# Nanobody mutations against a Knr4/Smi1-like protein

Target, a Knr4/Smi1-like domain-containing protein from Desulfatibacillum: MTLKSRRVQTVEKELGIELHPQYVKYLDQYGYYCSGYVEVFGYTEKFIGIDGYPCIIFTTKRLKDTYHLGPNHLLIAHTEDSDYVAVLDNDTGEVFETDINGERTLVASSFDEWFAMVRKRGYI

Starting nanobody, numbered sequentially along the chain: QVQLVESGGGLVQAGGSLRLSCAASGFTVSRANTYWYRQAPGKEREWVAAISRFKGLTEYADSVKGRFTISRDNAKNTVYLQMNSLKPEDTAVYYCYVLGEDEYWGQGTQVTVSA

Co-folded model of the target and the binder:
């Protein structure tokens, strides 16, 4: 039996989806991660009342049409030096990058792999 | 040591304008998300505007949209809130809040809008 945190329950309710287990682990451990040039969107109690960055609910809803996101996609980060965004496919656990043209490039086979990679290299 | 110092508050008649400044020292303001909040007497603190660390993307509460503009001057390490068409309902203490690797609140600046 998995007890869902308030963070996870809130995000799932607002987005109408069940979150991938690796992203659930991310929310439970960090809520929101920012170190140097690495900012990974999330949700914490500090975001109550904010309609904006770096809330995963905001980025995923507001930018859905801009980046041609599917119903189970999470917009998890902006790249530092380009117009690309990082997107978690919540069904597969894969992470891809995309731009406003909707062209997708797979950059990691899982969220955990992606998160470790960006933290090690120090940028998105 | 990190400091956020708000300034620019004061008394203004309805319909008037004020510009608030949030001057940061001890960190680079463009590396944090910056927010303006306000708190009226007897009410909870409420979010007003945001400017993101990356690319300076802006968002506003519905109650101020079209009247307030948040901006950032990286050379001066300062975030601004331009408040136009002020209403008595905008009367509050305005706070600057930054969120990045760490979080910091400013001390607040009083804005009073008379009828």
């Amino acid at each position: 039996m998995t007890l869902k945190s308030r963070r996870v329950q809130t995000v799932e309710k607002e987005l109408g989806i069940e979150l991938h287990p690796q992203y659930v682990k991310y929310l439970d451990q960090y809520g929101y991660y920012c170190s140097g040039y690495v900012e990974v969107f999330g949700y914490t109690e500090k975001f109550i009342g904010i309609d904006g960055y770096p809330c995963i609910i905001f980025t995923t809803k507001r930018l859905k049409d801009t980046y041609h996101l599917g119903p189970n996609h999470l917009l998890i980060a902006h790249t530092e030096d380009s117009d690309y965004v990082a997107v978690l496919d919540n069904d597969t656990g894969e992470v891809f990058e995309t731009d406003i043209n909707g062209e997708r490039t797979l950059v990691a086979s899982s969220f955990d792999e992606w998160f470790a990679m960006v933290r090690k290299r120090g940028y998105i | 040591q990190v400091q956020l110092v708000e300034s620019g508050g004061g008394l203004v008649q309805a319909g008037g304008s004020l510009r608030l400044s949030c001057a940061a020292s001890g960190f680079t303001v463009s590396r944090a998300n910056t927010y303006w909040y306000r708190q009226a007497p007897g009410k909870e603190r409420e979010w007003v505007a945001a400017i993101s660390r990356f690319k300076g993307l802006t968002e506003y509460a519905d109650s101020v949209k079209g009247r307030f503009t948040i901006s950032r001057d990286n050379a001066k390490n300062t975030v601004y809130l331009q408040m136009n068409s002020l209403k008595p309902e905008d009367t509050a203490v305005y706070y600057c809040y930054v969120l990045g690797e760490d979080e910091y609140w400013g001390q607040g600046t009083q804005v009073t809008v008379s009828a």

The structures and binding effects described here, however believable, were computed and not measured.

## CDR3 and CDR1

In the first trial, p.Glu103Asp scored above the starting nanobody. Both acids, in the binder's CDR3, lay against Lys46 on a target helix and formed a salt bridge with it, while the binder's framework Trp47 gained a contact with target Gly49. Aspartate is one carbon shorter and may hold the same charge pair with less flexibility to lose, although the contacts hardly separate the two. This variant became the parent sequence, the design on which further mutations were made.

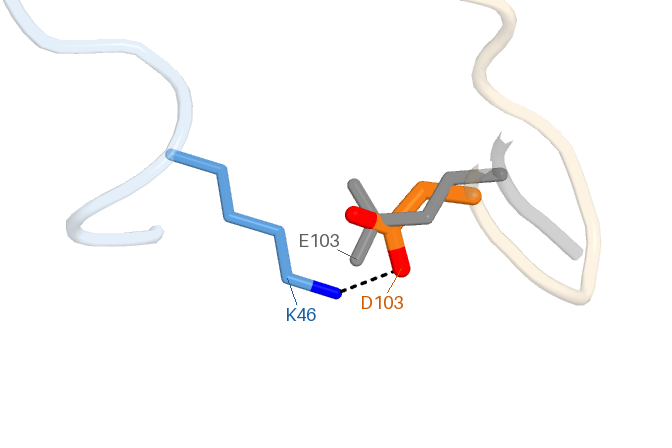
The p.Glu103Asp mutation beside target Lys46, with the old side chain in gray, the new one in orange and target residues in blue. Here and below, any dashes link polar atoms that lie close in one sampled model; the description keeps to bonds found in a majority of the models.

With p.Leu99Ile, also in CDR3, computed binding went up. Leucine had packed against target Tyr32, Phe47 and Pro54. Isoleucine kept the two aromatic partners, and the binder's Asn33 took up the contact with Pro54. Branching closer to the backbone may have fitted this hydrophobic patch better. Ile99 joined Asp103 in the parent sequence.

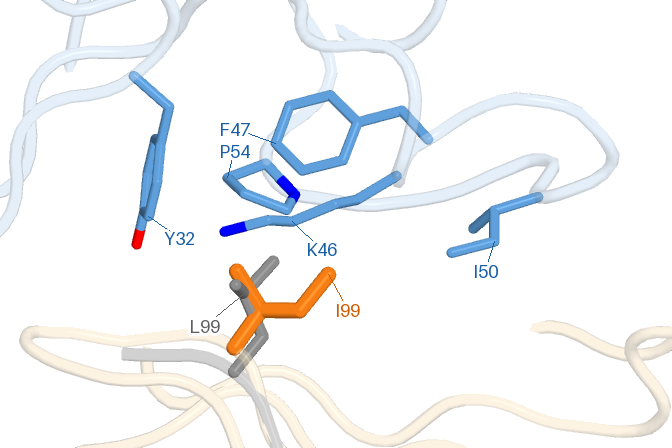
Close-up of p.Leu99Ile with target Tyr32, Lys46, Phe47, Ile50 and Pro54.

Trial 3, p.Asn33His in CDR1, scored far below the parent sequence. Asparagine had hydrogen-bonded to target Tyr32 and Glu39 and touched Pro54. Histidine kept the Glu39 bond and lay against Glu39 and Tyr53, but lost Tyr32 and Pro54. The binder's Trp47 also left target Gly49 and Ile50, and its Lys65 came near the like-charged target Arg62. In this setting, the larger ring seemed to unsettle the wider interface, and it was not kept.

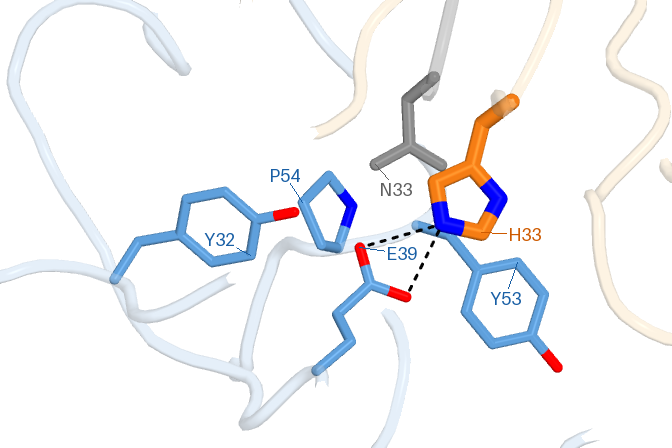
Close-up of p.Asn33His with target Tyr32, Glu39, Tyr53 and Pro54.

The CDR3 mutation p.Gly100Asn was predicted to bind much more weakly. Either residue only grazed target Tyr32 and Cys34, so the local contacts did not explain the drop. Farther away, the binder's Arg31 lost target Tyr37, Phe54 lost target His78, and Lys55 lost a salt bridge to target Asp83, though the latter two found other partners. Glycine permits backbone angles that other residues resist, and the loop may have depended on that freedom.

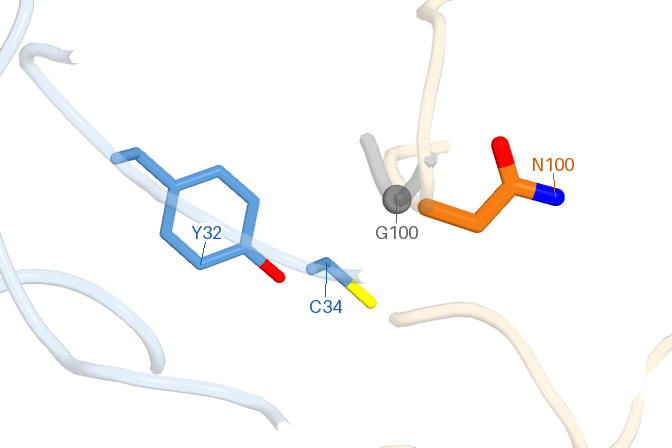
Close-up of p.Gly100Asn with target Tyr32 and Cys34.

## CDR2 and CDR1

Computed binding stayed about level with p.Arg53Gln in CDR2. Arginine had hydrogen-bonded to the backbone of target Gly36, packed against Glu39 and formed a salt bridge with Glu80. Glutamine gave up Gly36 and Glu80 but hydrogen-bonded to Glu39 while still resting on it, and the binder's Asn33 lost target Pro54. The new bond may have offset the losses, suggesting that a positive charge was not essential here. The parent sequence retained arginine.

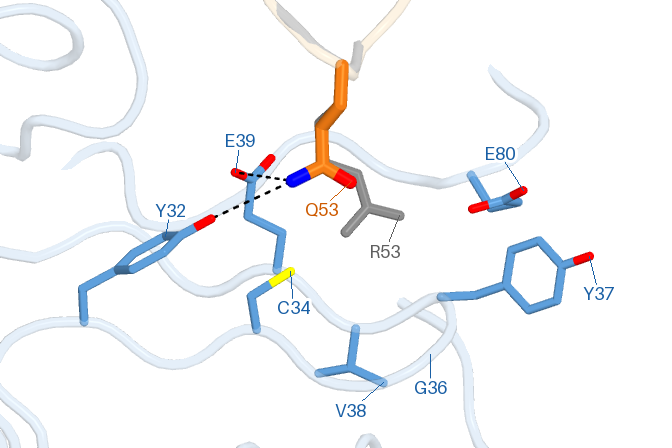
Close-up of p.Arg53Gln with target Tyr32, Cys34, Gly36, Tyr37, Val38, Glu39 and Glu80.

Trial 6 combined p.Arg31Trp and p.Asn33His in CDR1, and the pair was predicted to bind more tightly than the parent sequence. Arg31 had lain against target Tyr37 and hydrogen-bonded to it, whereas tryptophan packed on both Gly36 and Tyr37, a loop surface suited to a broad, flat ring. His33 again lost the bond to target Tyr32 and kept the one to Glu39, but this time it touched Pro54 as well as Glu39 and Tyr53. In CDR2, Phe54 moved from target His78 to Tyr37, and Lys55 traded its salt bridge with target Asp83 for contacts with His78 and the Ser82 backbone.

Since histidine alone had scored far below the same parent sequence, adding Trp31 made the difference. Tryptophan was never tried alone, so whether His33 helped it or was merely tolerated remained open. Both mutations were carried forward.

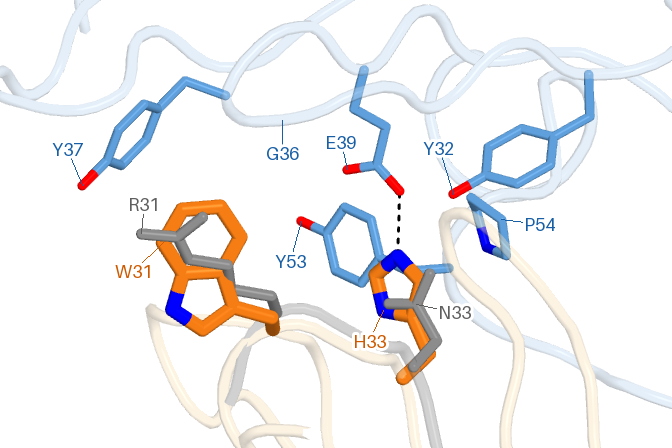
Close-up of p.Arg31Trp and p.Asn33His with target Tyr32, Gly36, Tyr37, Glu39, Tyr53 and Pro54.

Computed binding fell sharply with p.Lys55Gly. This CDR2 lysine had rested on target His78 and hydrogen-bonded to the backbone of Ser82, while glycine only brushed Glu80. Lysine offers a hydrocarbon stem for packing and a polar tip for bonding, and removing both probably cost the loop its hold on this part of the target.

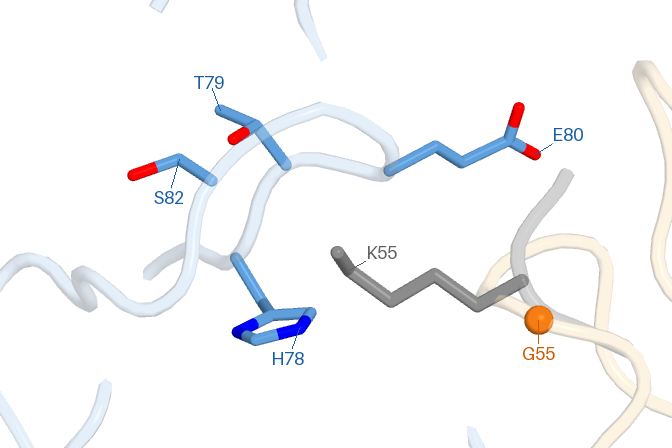
Close-up of p.Lys55Gly with target His78, Thr79, Glu80 and Ser82.

Next, p.Tyr35Gln in CDR1 scored about the same as the parent sequence. Tyrosine had packed on target Ile50 and hydrogen-bonded to the backbone of target Tyr53. Glutamine preserved that bond but lay against Gly52 and Tyr53 in a shifted pose. The binder's framework Tyr37 and Trp47 gained target Asp51 and Gly52, respectively, while Trp47 lost target Ile50, His33 lost Pro54 and Lys55 lost His78. These exchanges apparently balanced out, and Tyr35 stayed.

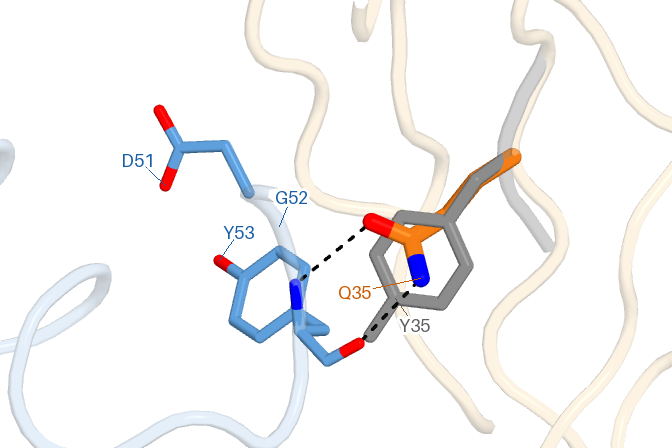
Close-up of p.Tyr35Gln with target Asp51, Gly52 and Tyr53, the old binder laid onto the new pose.

Trial 9, p.Arg53Gly, scored far below the parent sequence. Arginine had supplied a hydrogen bond to the backbone of target Gly36, but the glycine variant could not be placed reliably on the target, so no new contacts could be read. Losing the whole side chain may have both emptied the site and loosened CDR2.

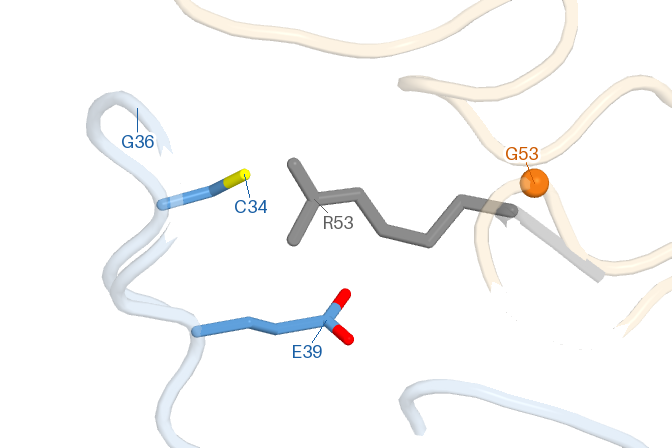
Close-up of p.Arg53Gly with target Cys34, Gly36 and Glu39, the variant laid onto the earlier design's pose.

At the same position, p.Arg53His was predicted to bind much more weakly. Histidine exchanged the bond to target Gly36 for packing and a hydrogen bond with Glu39. Its neighbors lost contacts too, Phe54 with target Tyr37 and Lys55 with target His78 and Ser82. Glutamine had made a similar switch to Glu39 at no evident cost, though in an earlier parent sequence, so the missing Gly36 bond was not a sufficient explanation. A short, rigid ring may have suited the loop less well than a flexible chain.

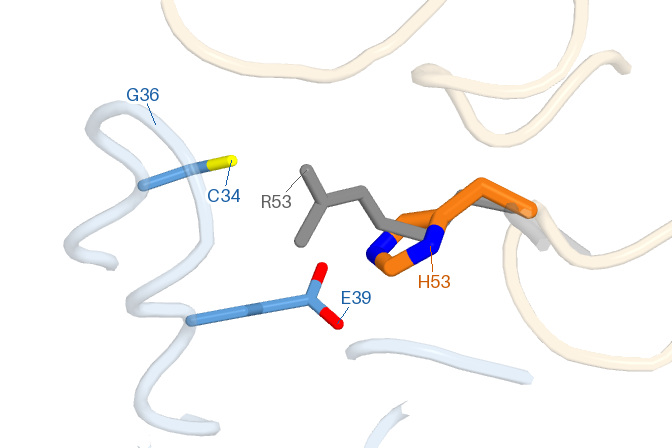
Close-up of p.Arg53His with target Cys34, Gly36 and Glu39.

## The binder's loops around target Lys46 and Tyr53

The mutation p.Asp103His left computed binding essentially unchanged. Histidine packed against target Lys46 in place of aspartate's salt bridge. In the binder's framework, Tyr97 gained a hydrogen bond to the backbone of target Lys46, and Tyr37 moved from target Ile50 to Ile48, bonding to its backbone. The charge pair thus appeared replaceable when other contacts compensated. Asp103 remained in the parent sequence.

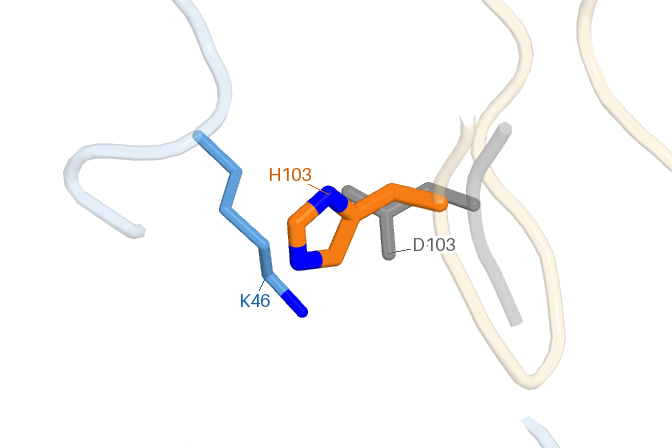
Close-up of p.Asp103His with target Lys46.

Together, p.Tyr35Phe and p.Arg53Thr drove computed binding far down. Phe35 still packed on target Ile50 but, lacking a hydroxyl, could not bond to the backbone of target Tyr53. Thr53 left target Gly36 for Glu39, as glutamine and histidine had. Despite a new backbone hydrogen bond between the binder's Glu101 and target Cys34, the binder's Tyr37, Trp47 and Ser52 lost target Ile50, Asp51 and Tyr53, respectively. Either mutation, or both, could have caused the decline.

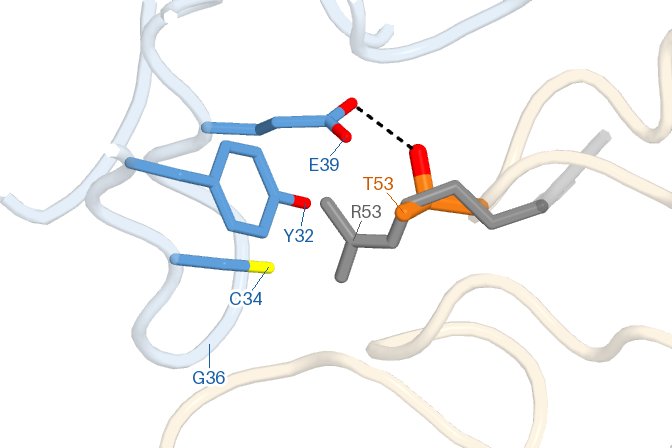
Close-up of p.Arg53Thr with target Tyr32, Cys34, Gly36 and Glu39.

In trial 13, p.Ile99Gly scored far below the parent sequence. Isoleucine had packed against target Tyr32 and Phe47, and without it the modelled complex had no dependable arrangement. Taken with the leucine comparison, this suggested that position 99 served as a hydrophobic anchor whose bulk and shape both mattered.

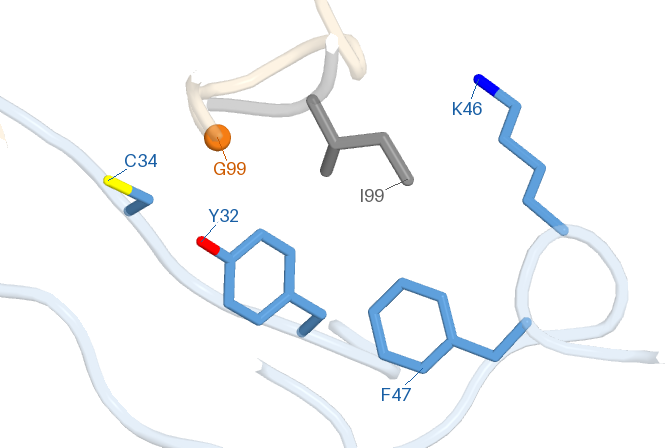
Close-up of p.Ile99Gly with target Tyr32, Cys34, Lys46 and Phe47.

A variant carrying p.Tyr35Trp and p.Ser52Ile was predicted to bind far more weakly. Trp35 kept the backbone bond to target Tyr53 and spread from Ile50 across Asp51, Gly52 and Tyr53. In CDR2, Ile52 touched target Tyr53 as serine had, but the binder's Leu57 lost that residue. Two enlarged side chains may have crowded the same target loop, though their effects could not be separated. Broader contact did not mean better predicted binding.

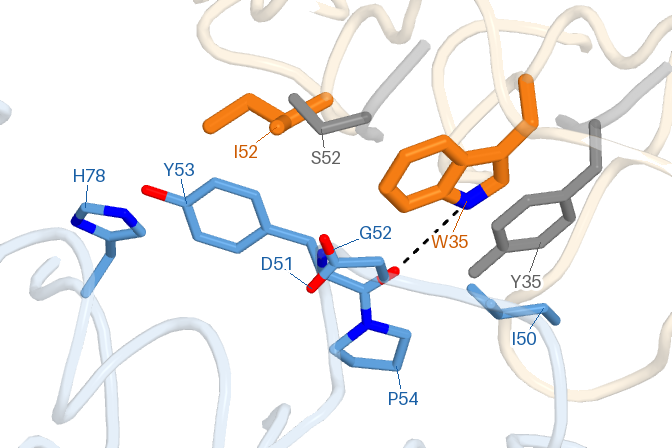
Close-up of p.Tyr35Trp and p.Ser52Ile with target Ile50, Asp51, Gly52, Tyr53, Pro54 and His78.

Computed binding went down with the pair p.Glu59Asp and p.Asp103Trp. In CDR2, the shorter Asp59 kept the salt bridge to target Arg62 but no longer reached Phe58. Trp103 replaced the salt bridge to target Lys46 with packing on Tyr32, Thr44, Lys46 and Phe47. The binder's Ile99 gained target Pro54, while Trp47 lost target Ile50 and Ser52 lost target Tyr53. Because histidine had been tolerated at 103, the missing charge there was an unlikely sole cause, and neither mutation could be singled out.

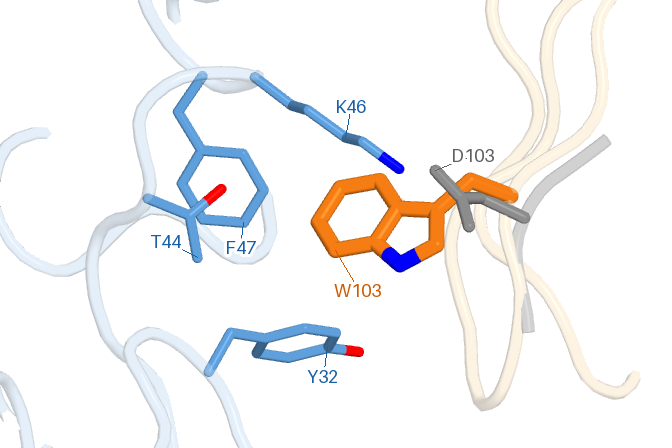
Close-up of p.Asp103Trp with target Tyr32, Thr44, Lys46 and Phe47.

Trial 16 paired p.Ser52Asn with p.Gly100Phe and scored far below the parent sequence. The binder adopted a different pose, in which Asn52 found no consistent partner to replace serine's contact with target Tyr53. Phe100 only grazed target Cys34, where glycine had grazed both Tyr32 and Cys34. The result agreed with the earlier cost of replacing Gly100, but Asn52 may also have contributed.

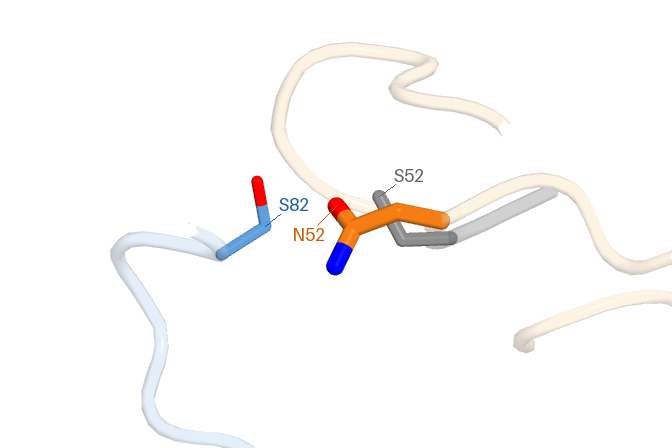
Close-up of p.Ser52Asn with target Ser82, the old binder laid onto the new pose.

## The interface as a whole

The best design was the one from trial 6, carrying p.Arg31Trp, p.Asn33His, p.Leu99Ile and p.Glu103Asp. It scored far above the starting nanobody, and its interface was modelled with confidence.

Final sequence: QVQLVESGGGLVQAGGSLRLSCAASGFTVSWAHTYWYRQAPGKEREWVAAISRFKGLTEYADSVKGRFTISRDNAKNTVYLQMNSLKPEDTAVYYCYVIGEDDYWGQGTQVTVSA

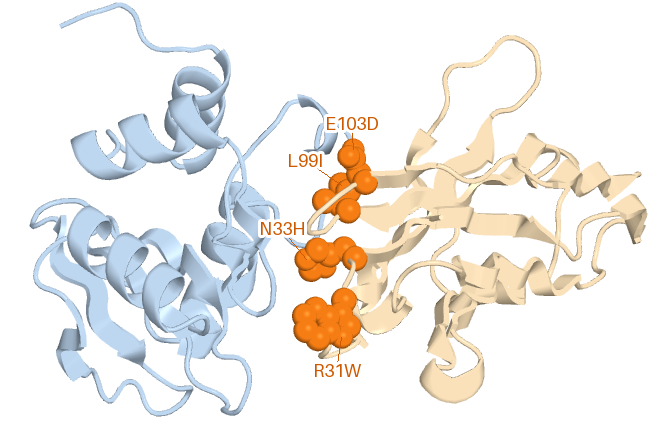
The whole final complex, with the target in pale blue, the binder in pale orange and the side chains that differ from the start as orange spheres.

For this target, the predictions favor a branched hydrophobic residue at binder position 99, with isoleucine ahead of leucine, against target Tyr32 and Phe47. They favor tryptophan at 31 over target Gly36 and Tyr37, and support histidine at 33, bonded to target Glu39, only in its company. CDR2 does best with a long, flexible polar residue at 53, arginine or possibly glutamine, and with lysine at 55 reaching target His78 and Ser82.

Binder position 35 accepts tyrosine or glutamine, both bonding to the backbone of target Tyr53, while framework Tyr37 and Trp47 cover target Ile50 in the best design. Glu59 is worth keeping opposite target Phe58 and Arg62. Beside target Lys46, position 103 prefers aspartate to glutamate and also tolerates histidine.

The predictions argue against glycine at binder positions 53, 55 or 99, histidine at 53, and replacing Gly100. Larger residues at 35, 52 and 103 also call for caution, although those appeared only in paired mutations.